# Designing a minibinder against a RelE/ParE family toxin

The target is a type II toxin-antitoxin system RelE/ParE family toxin from an uncultured Sphingomonas species.

Target sequence: MSGSDEYGIAFTPAARGDLREIARFMAGVRGNDDATALVRSINDHVMALRTFPLRGAVPEEAHDMQNRSFRQLVHLDYQIVYTVAAKTVVVLLIADGRRDMQALLHERGLALDLAPDP

Starting binder sequence: MAERLTEAFREILKSLKEKYDGERAIIFMAIIELAFYAIYRAAKKKKNKKKLSKEEKEKLKKKIIRKMSAHLDDELLDIFEPAVEQLLDALQ

The two are predicted to dock like this:
């Protein structure tokens, strides 16, 4: 019923690195089993986007771009920022929701402002 | 200026699809589109039509590469830099 209409899932190297850092931190705090369970839970949440890719909200931090190409999911206090290209969900960033998201978007070129300095 | 930029972007995507497929091509398309949009917004702010010098284009290219490199593996970075240069040249 859903086969040919499913979206692909891709993680950028940055998003894979984010997931590894989250797992490493959790392993240090609660051990490897909890880290593995967390990574699986985040991945399962992302995989749900295969059938509902637009369920995520447009982040408020992307407002100044007037561009609704980014979306985010919130899962277990993590924000998962993604875009959709070529019928594929491209995960761009995974971050602890307590972090300054606007600063993270700027750091990763996702809110890039090319105006020249004075 | 905006027409040439959009045409350059379409040519980059067409060239990519002829040479690459799969997940890596899709990631590249997503990242180059972000760069295109950033360049497009910057071009709109310059409605007084002053063209960028070669030095200014080089600075913008380096800034874009630096900010977006985390999203691309080394192979994609090798094709990303000339693609960004092509977009910036289209502003002339």
């Amino acid at each position: 019923m859903s086969g040919s209409d499913e979206y692909g899932i891709a993680f950028t190297p940055a998003a894979r690195g984010d997931l590894r850092e989250i797992a490493r931190f959790m392993a240090g705090v609660r051990g490897n089993d909890d880290a593995t369970a967390l990574v699986r839970s985040i991945n399962d949440h992302v995989m749900a986007l295969r059938t509902f890719p637009l369920r995520g909200a447009v982040p408020e931090e992307a407002h100044d771009m007037q561009n609704r190409s980014f979306r985010q999911l919130v899962h277990l206090d993590y924000q998962i920022v993604y875009t959709v290209a070529a019928k594929t969900v491209v995960v761009l960033l995974i971050a602890d929701g307590r972090r300054d998201m606007q600063a993270l978007l700027h750091e990763r070129g996702l809110a890039l402002d090319l105006a020249p300095d004075p | 200026m905006a027409e040439r930029l959009t045409e350059a972007f379409r040519e980059i995507l067409k060239s990519l699809k002829e040479k690459y497929d799969g997940e890596r091509a899709i990631i590249f398309m997503a990242i180059i589109e972000l760069a295109f949009y950033a360049i497009y917004r910057a071009a709109k702010k310059k409605k007084n039509k002053k063209k960028l010098s070669k030095e200014e284009k080089e600075k913008l290219k380096k800034k874009i590469i630096r900010k977006m490199s985390a999203h691309l593996d080394d192979e994609l970075l090798d094709i990303f830099e000339p693609a960004v240069e092509q977009l910036l040249d289209a502003l002339q």

All structures and binding outcomes here are computed, and none is measured in the laboratory.

1. What happens when the binder takes Lys45Arg in helix 2 and Leu72Ile in a loop? Predicted binding is essentially unchanged. Lys45 forms a salt bridge with target Asp113, whereas Arg45, despite the same charge, only grazes it. Leucine and isoleucine at 72 both just brush target Pro13. The starting design remains the incumbent, the best design so far.

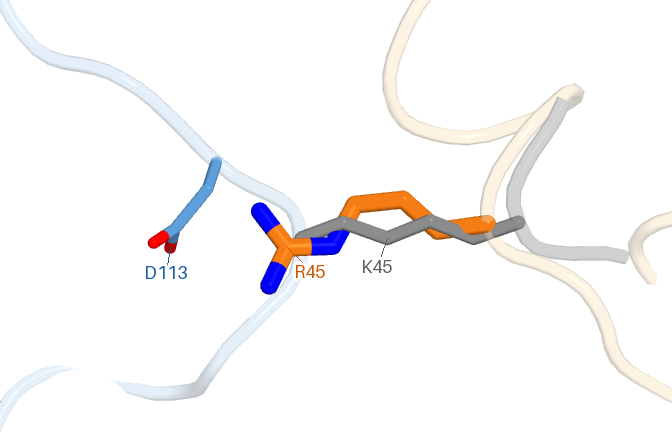
Lys45Arg beside target Asp113, with the old side chain gray, the new one orange and target residues blue. Dashes in these pictures mark polar contacts in a single prediction; the text counts only contacts that most of the models share.

2. How does the binder fare with Ala30Trp in helix 2 and Leu60Lys in helix 3? It scores far below the incumbent, with no reliable placement on the target. Ala30 normally rests against target Val90, and Leu60 against target Leu114. Tryptophan may crowd the first site, or lysine's charge may spoil the second. Neither is kept.

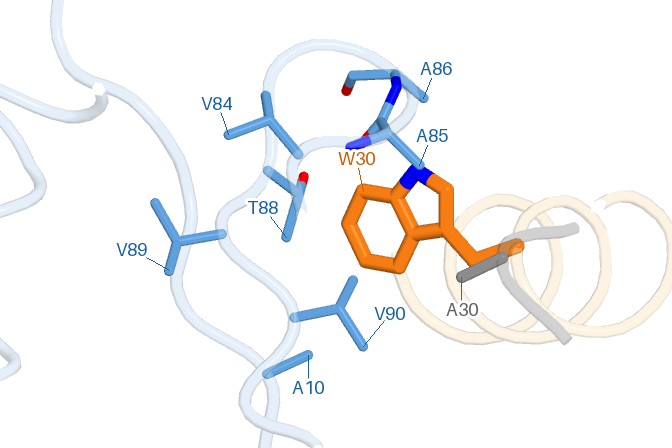
Ala30Trp laid onto the earlier pose, near target Ala10, Thr88 and Val90.

3. What follows from Tyr37Ala in helix 2 with Ala70Val in helix 3? The predicted effect is positive. Ala70 offers a backbone hydrogen bond to target Ala14, while the larger, branched Val70 packs against target Ala14 and Arg108. Tyr37 has no consistent contact, and Ala37 lightly touches target Met65 and Ser69. Valine's added nonpolar surface is a plausible cause, though the replacements are not separated. Both enter the incumbent.

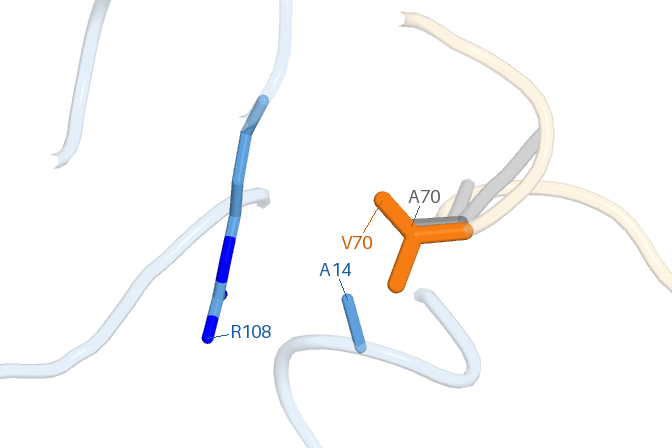
Ala70Val with target Ala14 and Arg108.

4. What do Leu34Trp in helix 2 and Leu72Lys in the loop do? The variant is much less likely to bind, by the model, and has no dependable pose. Leu34 lies against Leu92 in a target strand, where a tryptophan ring may not fit. Leu72 hardly reaches target Pro13, but a charge there could also matter. Both are dropped.

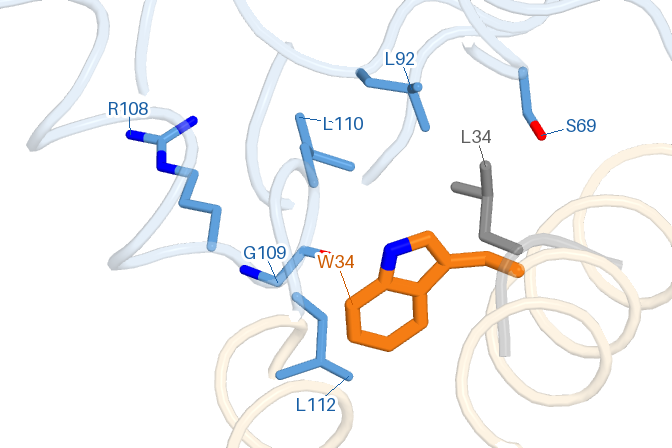
Leu34Trp laid onto the earlier pose, near target Leu92, Leu110 and Leu112.

5. How do Ile26Met in helix 2 and Lys67Glu in helix 3 compare with the incumbent? Predicted binding is much weaker. Met26 keeps isoleucine's contact with target Thr88 and adds target Ala10, while Glu67, like lysine, lies against target Leu112. These contacts do not explain the drop, although placing a negative charge near target Glu107 could contribute. The incumbent stands.

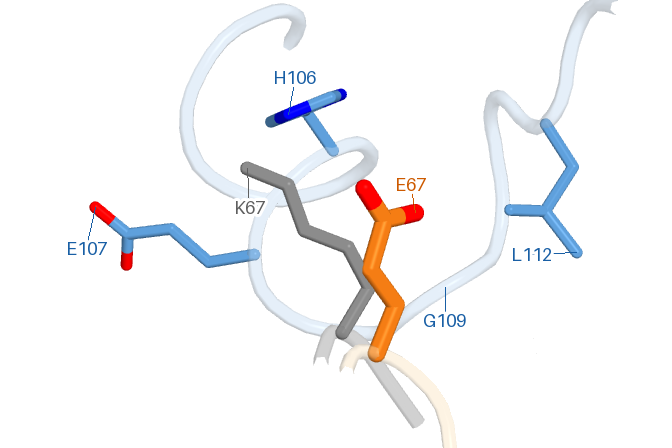
Lys67Glu among target His106, Glu107, Gly109 and Leu112.

6. What comes of Lys63Ile and His71Trp, both in helix 3? The predicted effect is strongly negative. Ile63 cannot make lysine's hydrogen bond to the target Asp113 backbone, and it only skims target Leu114. Trp71 retains histidine's bond to the target Arg108 backbone and spreads onto target Thr12, Ala14, Leu92 and Leu110, but binder Val70 loses its packing on Ala14. The larger ring may displace its neighbor, so more contact need not mean a better fit. Neither carries forward.

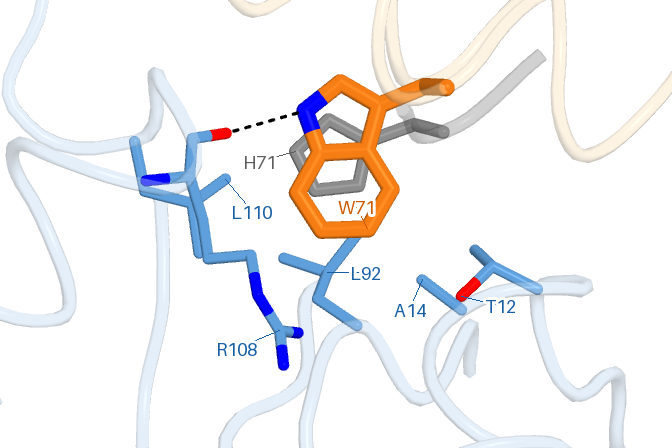
His71Trp with target Thr12, Ala14, Leu92, Arg108 and Leu110.

7. Where do Met29Glu in helix 2 and Lys67Phe in helix 3 leave the design? It scores below the incumbent. Position 29 stays at the margin of target Ala86, while Phe67 meets target Leu110 instead of Leu112. The binder shifts, and its Met68, Val70 and His71 lose packing on target Gly109, Ala14 and Arg108, respectively. The rigid ring may be pulling helix 3 out of place. The pair is set aside.

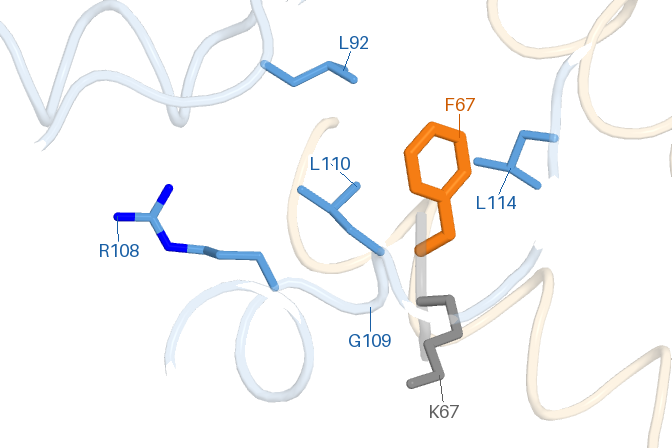
Lys67Phe near target Gly109 and Leu110, with the old binder laid onto the new pose.

8. What is the result of Ala2Asn in helix 1 and Ala38Gln in helix 2? Predicted binding is stronger. Ala38 simply packs against target Leu112 and Leu114. Gln38 keeps that packing and hydrogen-bonds to the backbone of target Gly109, Ala111 and Leu114. An amide suits such a loop, whose backbone groups are not tied up in a helix or sheet. Binder Arg41 also gains a salt bridge to target Asp64, though Lys63 loses its backbone bond. Position 2 stays off the interface, so glutamine is the likelier cause. Both join the incumbent.

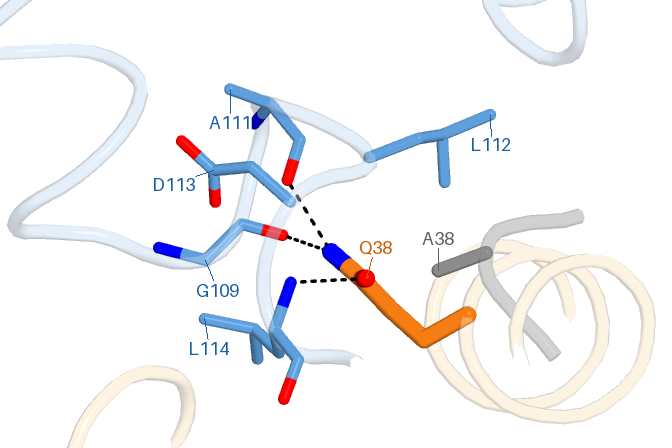
Ala38Gln beside target Gly109, Ala111, Leu112 and Leu114.

9. How does the design respond to Glu23Met in helix 2 and His71Gln in helix 3? It scores well below the incumbent. Met23 still packs on target Ala10 but lacks the charge for glutamate's salt bridge with target Arg16. Gln71 hydrogen-bonds to target Thr12 and the Leu92 backbone, giving up histidine's hold on target Arg108 and Leu110. Either loss could be responsible, and both replacements are discarded.

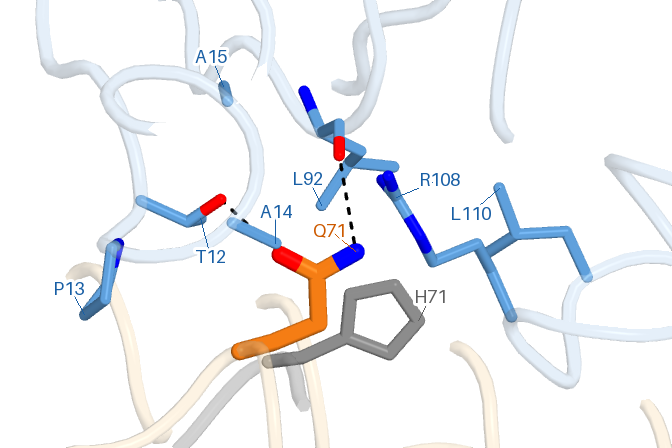
His71Gln among target Thr12, Leu92, Arg108 and Leu110.

10. What about Lys63Leu in helix 3 with Leu72Ala in the loop? The model finds this variant less likely to bind. Leu63 packs on target Leu114 as lysine does, and position 72 remains marginal to target Pro13. The cost may be indirect, since binder Arg41, Ala42 and Glu56 lose contacts with target Leu112, Ala115 and Pro116, respectively. The incumbent is retained.

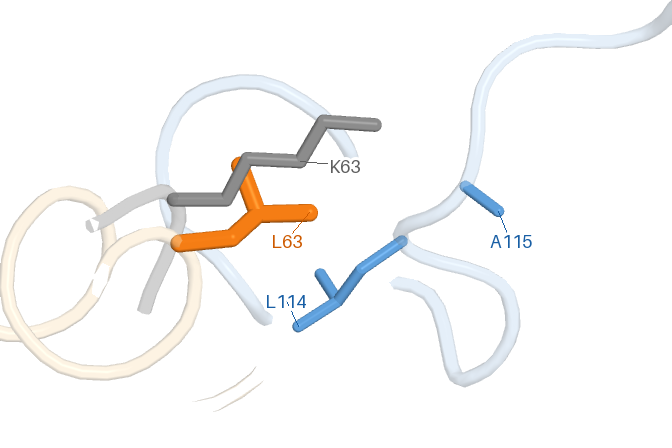
Lys63Leu next to target Leu114 and Ala115.

11. What effect do Ile64Leu in helix 3 and Leu72Tyr in the loop have? The predicted effect is negative. Ile64 grazes target Leu114, whereas Leu64 packs against target Leu112, and Tyr72 gains nothing at target Pro13. Meanwhile binder Arg41 loses its salt bridge to target Asp64 and its bond to the Leu112 backbone, which may outweigh the new packing. Neither is adopted.

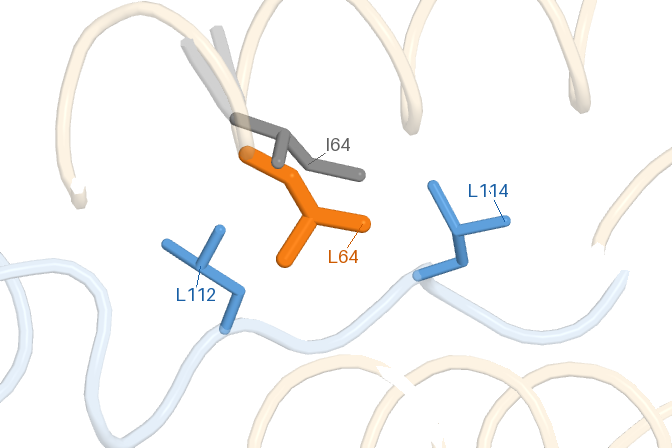
Ile64Leu with target Leu112 and Leu114.

12. How do Ile27His in helix 2 and Met68Glu in helix 3 perform? Predicted binding is far weaker, and no trustworthy pose emerges. Ile27 ordinarily covers target Ala10 and Thr12, and Met68 lies against target Gly109. Both replacements put polar groups where nonpolar ones pack, which probably carries a cost for shedding water. The incumbent stays.

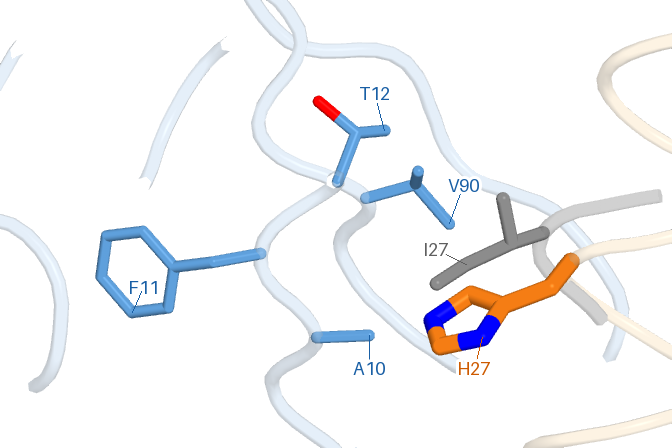
Ile27His laid onto the earlier pose, near target Ala10, Phe11, Thr12 and Val90.

13. What happens with Glu11Lys in helix 1 and His71Glu in helix 3? The variant scores below the incumbent. Position 11 has no lasting target contact in either form. Glu71 leaves target Arg108 and Leu110 for Thr12 and the Ala14 backbone, and the binder shifts, weakening the contacts of its Gln38 and Arg41 with the target loop. Together with steps 6 and 9, this suggests that histidine's particular size and bonding suit the site. Both are left behind.

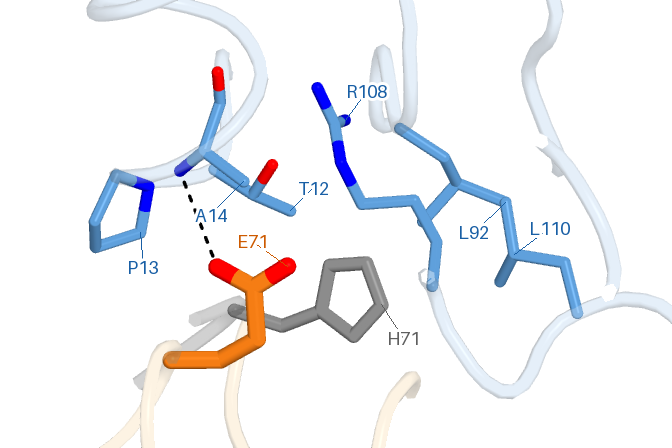
His71Glu among target Thr12, Ala14, Arg108 and Leu110.

14. What do Ile26Phe in helix 2 and Lys63Tyr in helix 3 bring? Predicted binding is weaker. Phe26 keeps target Ala86 and Thr88 but loses Ala85. Tyr63 trades packing on target Leu114 for a bond to its backbone and contact with target Ala115 and Pro116. Binder Gln38 loses its bond to target Gly109 and its packing on Leu114, so tyrosine may be rearranging a loop that already fits. The incumbent is unchanged.

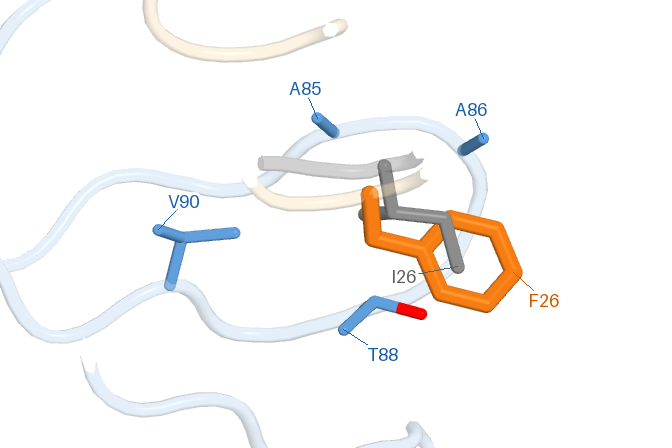
Ile26Phe with target Ala85, Ala86, Thr88 and Val90.

15. How does the pairing of Glu23Phe and Arg41Lys, both in helix 2, turn out? The predicted effect is heavily negative, leaving the binder's placement uncertain. Phenylalanine cannot replace Glu23's salt bridge to target Arg16, the same link lost in step 9. Lysine keeps Arg41's charge but may be unable to span target Asp64 and the Leu112 backbone as arginine's broad tip does. Neither is kept.

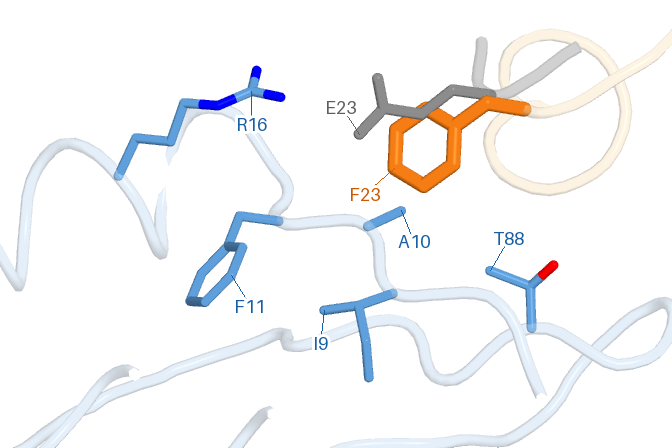
Glu23Phe laid onto the earlier pose, near target Ala10, Phe11 and Arg16.

16. What follows from Lys47Phe in a loop and Glu56Asp in helix 3? The design scores about level with the incumbent. Position 47 stays clear of the target, and the shorter Asp56 still reaches target Pro116. These peripheral positions appear tolerant of the pair, but the incumbent keeps its place.

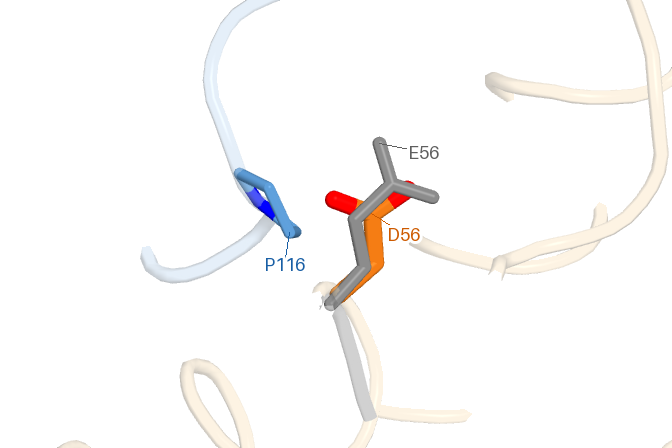
Glu56Asp beside target Pro116.

17. What is the outcome of Tyr40Phe in helix 2 with Leu72Lys in the loop? By the model, the variant is far less likely to bind, and it finds no reliable pose. Tyr40 has no regular target contact and Leu72 only brushes target Pro13, so the interface offers little explanation. Leu72Lys also appears in step 4, hinting that a charge here upsets the binder's own packing, though it is never tested alone. Both are dropped.

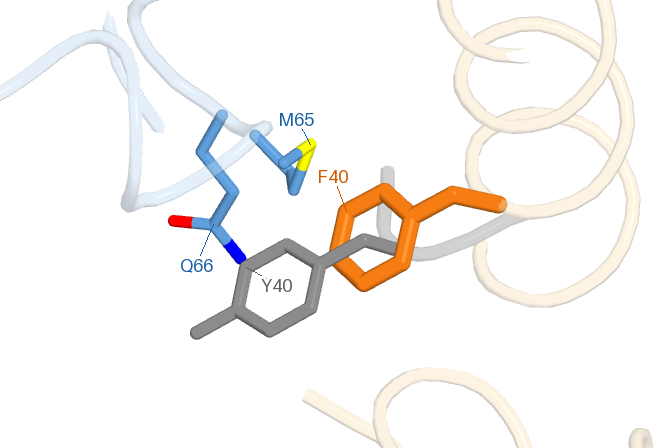
Tyr40Phe near target Met65 and Gln66.

18. How do Glu18Lys in helix 1 and Leu34Ile in helix 2 fare? The variant scores above the incumbent. In the incumbent, Leu34 merely grazes target Leu110, whereas Ile34 packs against target Phe70, Leu92 and Leu110. Isoleucine branches closer to the backbone and seems to fit this hydrophobic patch without tryptophan's bulk. Binder Arg41 exchanges its salt bridge to target Asp64 for a bond to the target Met65 backbone. Lys18 makes no steady contact, though its charge could contribute. Both carry forward.

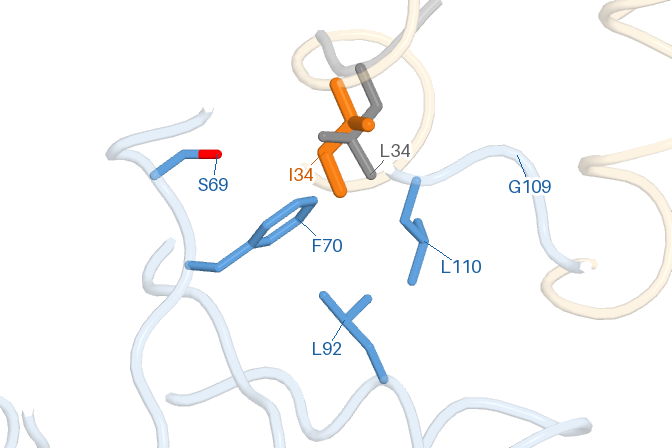
Leu34Ile with target Phe70, Leu92 and Leu110.

19. What comes of Leu13Ile in helix 1 and Met68Leu in helix 3? Predicted binding is weaker. Position 13 is away from the interface, and Leu68 meets target Gly109 as methionine does. However, binder Ile34 loses target Leu110, while Gln38 and Arg41 lose bonds to the backbone of target Leu112 and Met65, respectively. Methionine's flexibility may let these neighbors settle better. The incumbent stands.

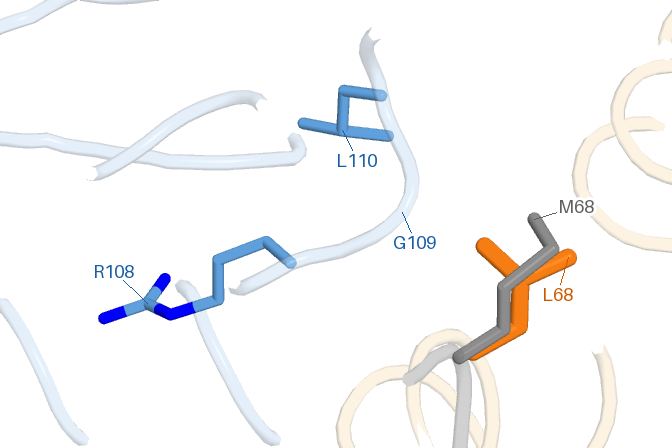
Met68Leu beside target Arg108, Gly109 and Leu110.

The best design overall comes from step 18 and carries Ala2Asn, Glu18Lys, Leu34Ile, Tyr37Ala, Ala38Gln and Ala70Val. It scores far above the starting design, and its interface is predicted with confidence.

Final binder sequence: MNERLTEAFREILKSLKKKYDGERAIIFMAIIEIAFAQIYRAAKKKKNKKKLSKEEKEKLKKKIIRKMSVHLDDELLDIFEPAVEQLLDALQ

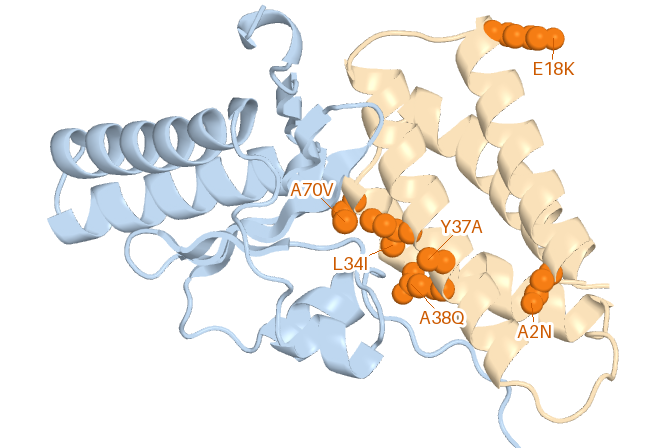
The final complex, with the target pale blue, the binder pale orange and side chains that differ from the start as orange spheres.

Against this target, the predictions favor a binder whose helix 2 lays compact nonpolar side chains on the target's strands: Ile26 on Ala85 and Thr88, Ile27 on Ala10 and Thr12, Ala30 on Val90, and Ile34 on Leu92 and nearby Phe70 and Leu110. At one end, they favor an acidic Glu23 paired with target Arg16. Further along, they favor Gln38 and Arg41, polar side chains long enough to hydrogen-bond to the backbone of the target's loops, while binder Ala42, Leu60 and Ile64 surround target Leu114.

In helix 3, the preferred residues are Lys67 against target Glu107 and Leu112, flexible Met68 on target Gly109, Val70 against target Ala14 and Arg108, and His71 bonded to the target Arg108 backbone. Because replacements come in pairs, individual blame remains an inference. The predictions nonetheless argue against tryptophan at binder positions 30, 34 and 71, polar or charged groups at 27, 60 and 68, lysine at 72, loss of the acid at 23, and replacing Lys63, Lys67 or His71.